Side-chain edits in a minibinder against a DUF2147 domain-containing protein

The target was a DUF2147 domain-containing protein from Moraxella.

Target sequence: MKFATKLMAIGAGVLLSASAMAADPIVGKWKMTEKGEAKAIITISQSGDKFVGVMTKGLTEKAKKTEGRTILTDIQSQGGGKYKGKGEHPTLRIKGTVNITVSGNNLTIKSITGTQTGVRQ

Starting minibinder sequence: EEEEEEEEEEEEEEEITIPEEYQPPGGLLNKVMDEVREELKEKGGKLSKKDIRKIRKKYRKKLRKPLRREYKSKSMRKTMLKVFVRMFYDLVQ

Co-folded model of the target and the binder:
Amino acid sequence: MKFATKLMAIGAGVLLSASAMAADPIVGKWKMTEKGEAKAIITISQSGDKFVGVMTKGLTEKAKKTEGRTILTDIQSQGGGKYKGKGEHPTLRIKGTVNITVSGNNLTIKSITGTQTGVRQ
Amino acid sequence: EEEEEEEEEEEEEEEITIPEEYQPPGGLLNKVMDEVREELKEKGGKLSKKDIRKIRKKYRKKLRKPLRREYKSKSMRKTMLKVFVRMFYDLVQ
């Protein structure tokens, strides 16, 4: 038996940036538009392993009536900037599955009522 | 092709929940709403309540065959028509 069972390479990465600072790309404030009209600002935050979205500002008279409402729930990452979960249309009161794609500063929400796009604020 | 009685959808304020097994469609309602927007634009303004209802009925009927192709469930097709009516009146308000 011949070994020099020498020491391991000491990983210089011991002081990992435990980057809780590296928030998931979906986290943040998003200015949502539909057909070129700004509708609302949605704030998405992490809640455990999932994400939730709250409409924190209405930009139309109709949307202002629903400020503070949670409109995205149980949003789960599916990898590749894709997410799936539950959503409620802020003014139509229609709930269902939403598929969300985040690419850089752009967010797209697809639901049964159509597609909404957002720009990171 | 199965022909069923089509009940005229009434306006409702209750919450509509779409079951998970019905994934977001390929934009059928959005395409129809684009056509509605164009027709409203062409008519140029003030429409009577009767005119608005006539337009709603026209596009609701236009949805029959596309909805049968996309949704096999009669219950789901009825739900989608309710969603259409709600989107329609949100637009014309």

All structures and changes in binding described here were predicted by computation, and none was measured.

(1) In the L29Y variant, the binder's predicted hold on the target was stronger than that of the starting design. Leu29, in the binder's first helix, had only grazed target Ile112, whereas tyrosine rested against it. The larger ring probably covered this hydrophobic side chain better, although binder Ile16 lost its contact with target Ile94. The variant became the parent, the design on which further edits were made.

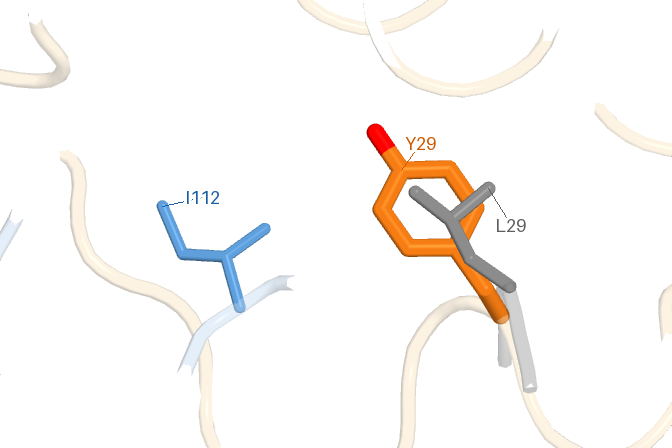
The L29Y edit beside target Ile112, with the old side chain in gray, the new one in orange and the target in blue. The close-ups each come from a single predicted structure, whose polar contacts are dashed; the text goes by what most predictions agree on, which may be fewer bonds.

(2) With R86Q, predicted binding weakened sharply. Arg86, in the binder's third helix, had hydrogen-bonded to the backbone of target Leu92 and Arg93 and lain against Leu92. Glutamine kept only the bond to Arg93 and leaned on target Ile94 instead. A new salt bridge from binder Glu15 to target Arg93 did not compensate, suggesting that arginine's reach and multiple hydrogen-bond donors mattered.

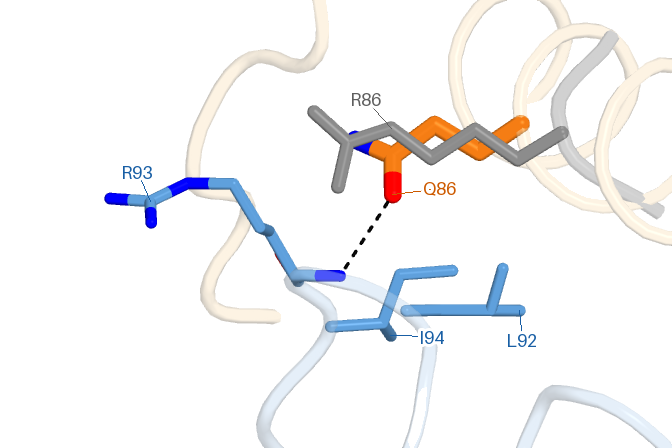
The R86Q edit with target Leu92, Arg93 and Ile94.

(3) Compared with the parent, the N30Q variant was predicted to bind about equally well. Asn30, in the binder's first helix, had no persistent partner on the target, and the longer glutamine merely brushed target Lys35. So marginal a contact apparently added little, and the edit was not kept.

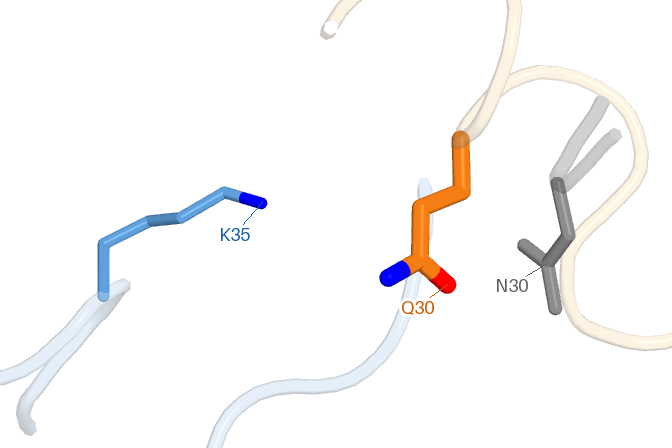
The N30Q edit with target Lys35.

(4) According to the model, I16V probably lowered affinity for the target by a large margin. Both isoleucine and valine at this binder loop position formed backbone-to-backbone hydrogen bonds with target Arg93 and Lys95. Valine is one carbon smaller, but the unchanged contacts did not explain the loss.

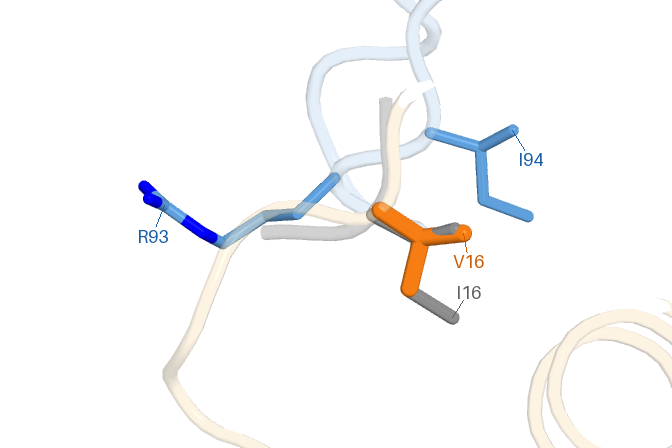
The I16V edit with target Arg93 and Ile94.

(5) In the P24F variant, the modelled hold on the target was weaker. Pro24, in a binder loop, had sat against target Ile112, which phenylalanine hardly reached despite its size. Binder Thr17 also lost contact with target Lys95. Proline restricts the backbone, so its removal may have disturbed a loop shape that suited this surface.

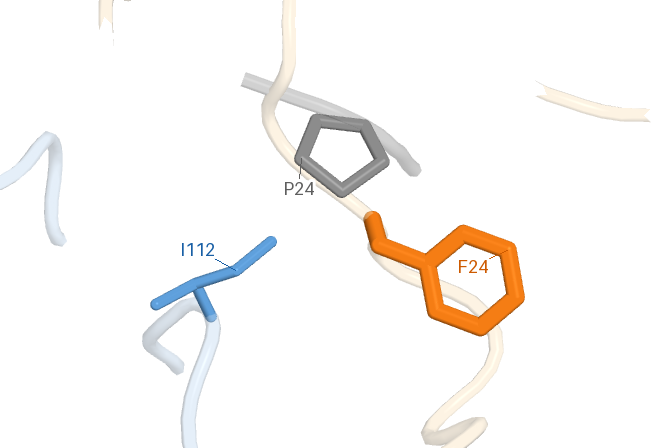
The P24F edit with target Ile112.

(6) With Q23M, predicted binding held roughly steady. Gln23, in the binder loop, had touched target Thr97 and hydrogen-bonded to its backbone. Methionine gave up the bond but spread across target Thr97, Ser111 and Ile112, while binder Glu20 gained contact with Thr97. The wider packing may have offset the lost polar interaction, and the parent was retained.

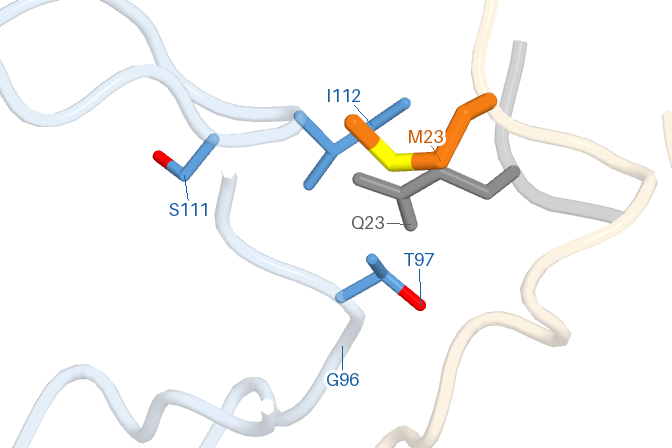
The Q23M edit with target Gly96, Thr97, Ser111 and Ile112.

(7) Set against the parent, the E15L variant had much the same computed affinity. Binder Glu15, a loop residue, had formed a salt bridge with target Lys95 but also lay near the like charge of target Glu88. Leucine made nonpolar contact with both and stayed against target Arg93, while binder Thr17 parted from Lys95. Removing an attraction and a repulsion together plausibly left little net change, and the edit was not carried forward.

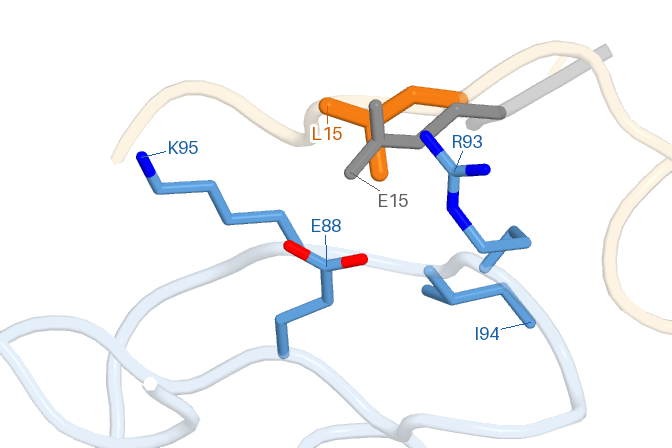
The E15L edit with target Glu88, Arg93, Ile94 and Lys95.

(8) The model indicated that I18K probably reduced affinity greatly. Ile18, in the binder loop, had paired its backbone with that of target Lys95 and set its side chain against target Ile112. The lysine variant could not be placed reliably on the target, so its contacts were unknown. A charged group may have been poorly tolerated at this hydrophobic site, close to the target's own lysines.

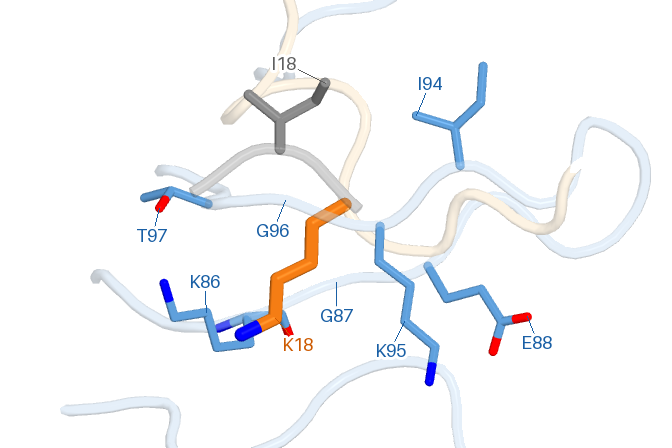
The I18K edit, laid onto the parent's pose, with target Lys86, Glu88, Ile94, Lys95 and Thr97.

(9) In the M80R variant, the binder's predicted hold was far weaker. Met80, in the third helix, had lightly touched target Ile112, whereas arginine pressed against that residue and hydrogen-bonded to its backbone. However, the binder shifted. Its Ile16 and Ile18 met target Ile94, but its Thr17, Gln23 and Pro24 lost their packing against target Lys95, Thr97 and Ile112, respectively. Accommodating the long, charged side chain seemingly cost more across the interface than it gained locally.

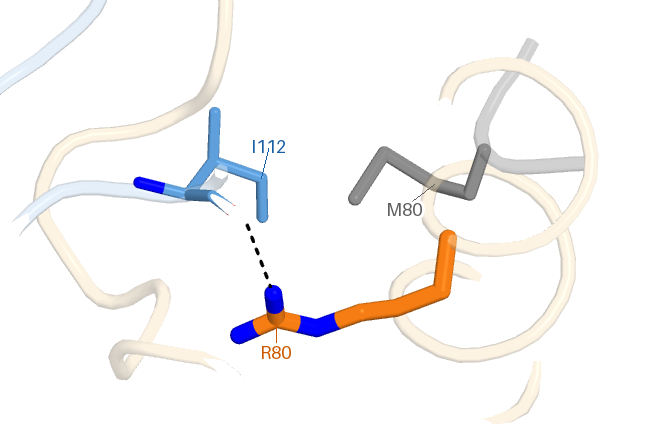
The M80R edit with target Ile112.

(10) With D90G, computed binding weakened. Asp90, in the binder's third helix, had formed a salt bridge with target Lys62 and rested on target Leu92. Glycine maintained neither interaction. Their loss was the likely cause, and glycine's flexibility may also have loosened the helix.

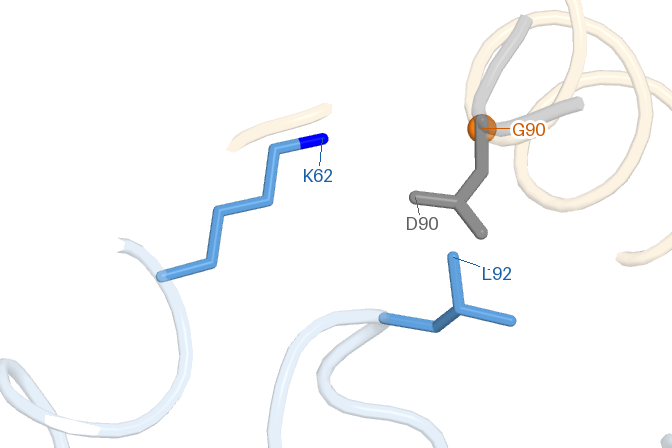
The D90G edit with target Lys62 and Leu92.

(11) Relative to the parent, the V83W variant was predicted to bind far more weakly. Val83, in the binder's third helix, had fitted against target Ile94. With tryptophan, no dependable arrangement of the complex emerged. Both residues are hydrophobic, so the likelier difficulty was the bulk of the indole ring in a space suited to valine.

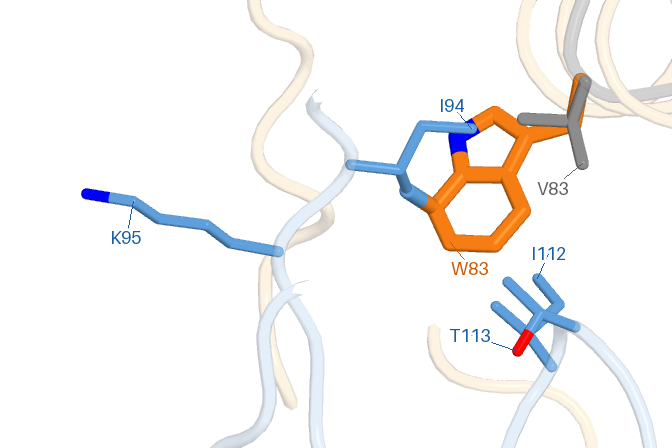
The V83W edit with target Ile94, Lys95, Ile112 and Thr113.

(12) By the model's estimate, D90I probably caused a large drop in affinity. Isoleucine preserved the contact that binder Asp90 had made with target Leu92, and binder Ile16 regained target Ile94, but the salt bridge to target Lys62 was gone. Together with D90G, this pointed to a need for the carboxylate. The contacts did not show why isoleucine cost more than glycine.

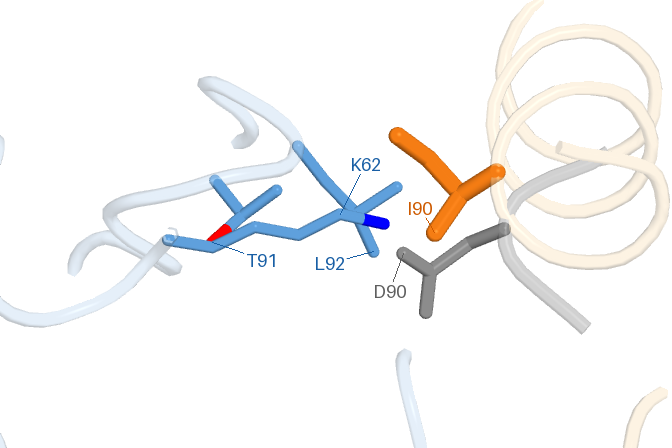
The D90I edit with target Lys62, Thr91 and Leu92.

(13) In the Q93W variant, the expected hold on the target was weaker. Gln93, the binder's C-terminal residue, had only skimmed target Lys62, whereas tryptophan lay against it. The added contact did not itself explain the decline, although a large ring there might have interfered with the pairing between that lysine and binder Asp90.

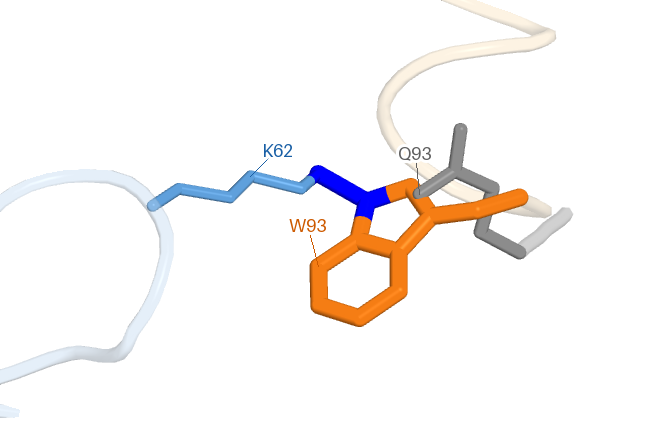
The Q93W edit with target Lys62.

(14) With P24I, modelled binding fell steeply. Where binder Pro24 had met target Ile112, isoleucine also reached target Lys110 and Ser111. Binder Ile16 and Pro25 gained contacts with target Ile94 and Ile112, respectively, while binder Gln23 no longer lay against target Thr97. Since phenylalanine had reduced contact and isoleucine extended it, yet both fared worse, proline's value probably lay in shaping the loop.

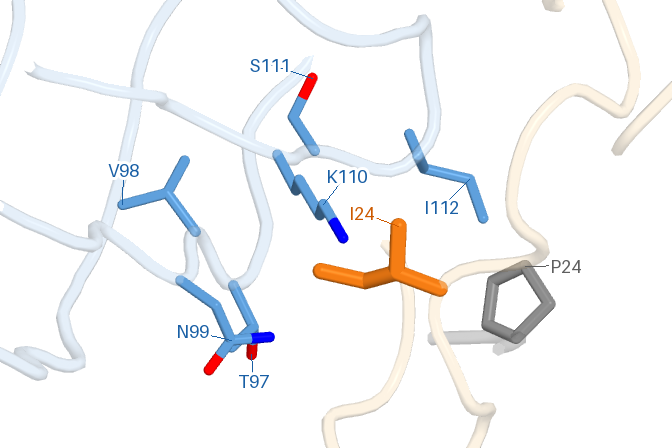
The P24I edit with target Thr97, Lys110, Ser111 and Ile112.

(15) Against the parent, the E20Q variant was computed to bind more weakly. Glu20, in the binder loop, had formed a salt bridge with target Lys84. Glutamine, similar in length but neutral, made only glancing contact with target Lys84 and Thr97. The edit may have suffered from removing a negative charge near a lysine-rich strand while supplying no firm interaction in exchange.

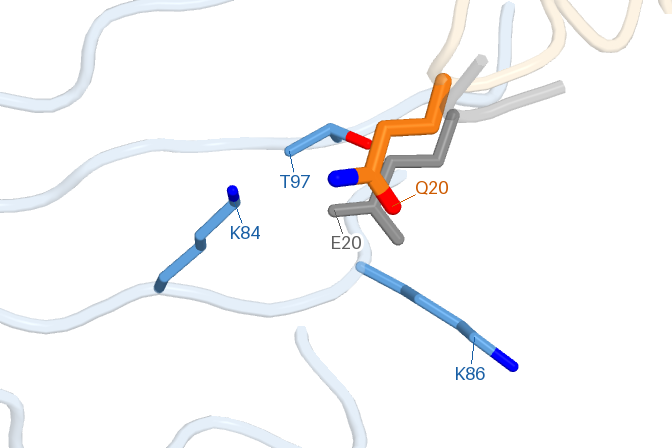
The E20Q edit with target Lys84, Lys86 and Thr97.

(16) According to the model, E20D probably raised affinity for the target. The shorter aspartate also gave up the salt bridge to target Lys84, but its backbone hydrogen-bonded to target Thr97, and the neighboring contacts rearranged. Binder Ile16 regained target Ile94, binder Gln23 exchanged packing against Thr97 for a hydrogen bond to target Asn99, and binder Pro24 moved from target Ile112 to Thr97. Binder Thr17 lost contact with target Lys95. The salt bridge itself was thus dispensable, and aspartate may have seated the loop better while preserving its charge. The edit was kept.

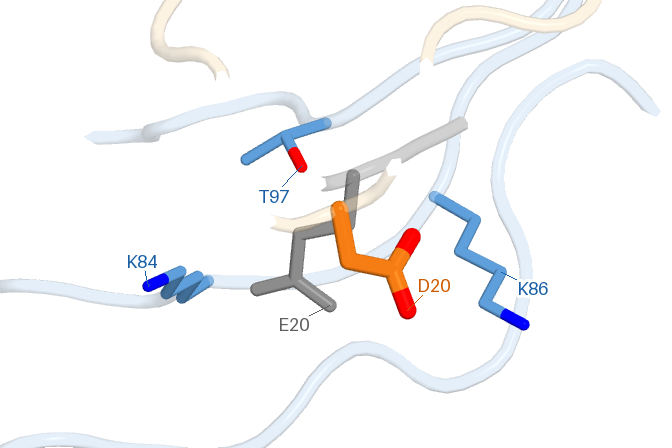
The E20D edit with target Lys84, Lys86 and Thr97.

The best design overall carried L29Y and E20D. It was predicted to bind far better than the starting design, and its interface was modelled with confidence.

Final sequence: EEEEEEEEEEEEEEEITIPDEYQPPGGLYNKVMDEVREELKEKGGKLSKKDIRKIRKKYRKKLRKPLRREYKSKSMRKTMLKVFVRMFYDLVQ

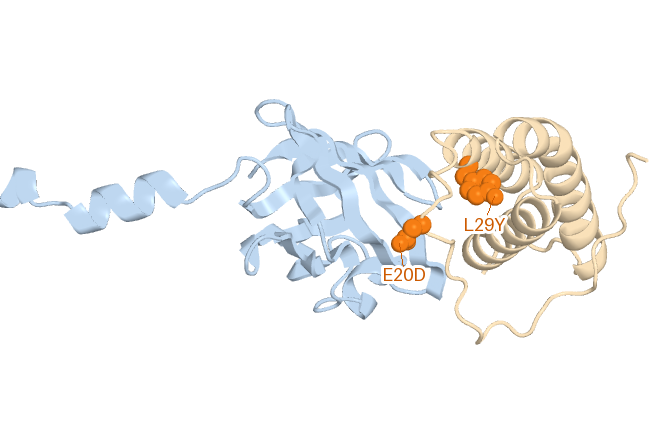
The final complex, with the target in pale blue, the binder in pale orange and the side chains changed by L29Y and E20D as orange spheres.

Taken together, the predictions favored a binder loop running along target Arg93 to Thr97, secured by backbone hydrogen bonds from binder Ile16, Ile18 and Asp20. In that loop, they preferred isoleucine to valine at position 16 and to lysine at 18, a short acidic residue at 20, and proline at 24. Binder positions 15, 23 and 30 each tolerated the one replacement tried, without benefit.

Around the target's hydrophobic Ile94 and Ile112, the predictions favored a compact nonpolar residue at binder position 83, uncharged methionine at 80, and tyrosine at 29, which lay against target Thr113 in the final complex. They also favored two polar anchors: binder Arg86, reaching the backbone of target Leu92 and Arg93, and binder Asp90, paired with target Lys62. The changes to avoid in the binder were a positive charge at 18 or 80, tryptophan at 83 or 93, a neutral amide at 20, and removal of Pro24 or either anchor. Additional contact alone was a poor guide to predicted affinity.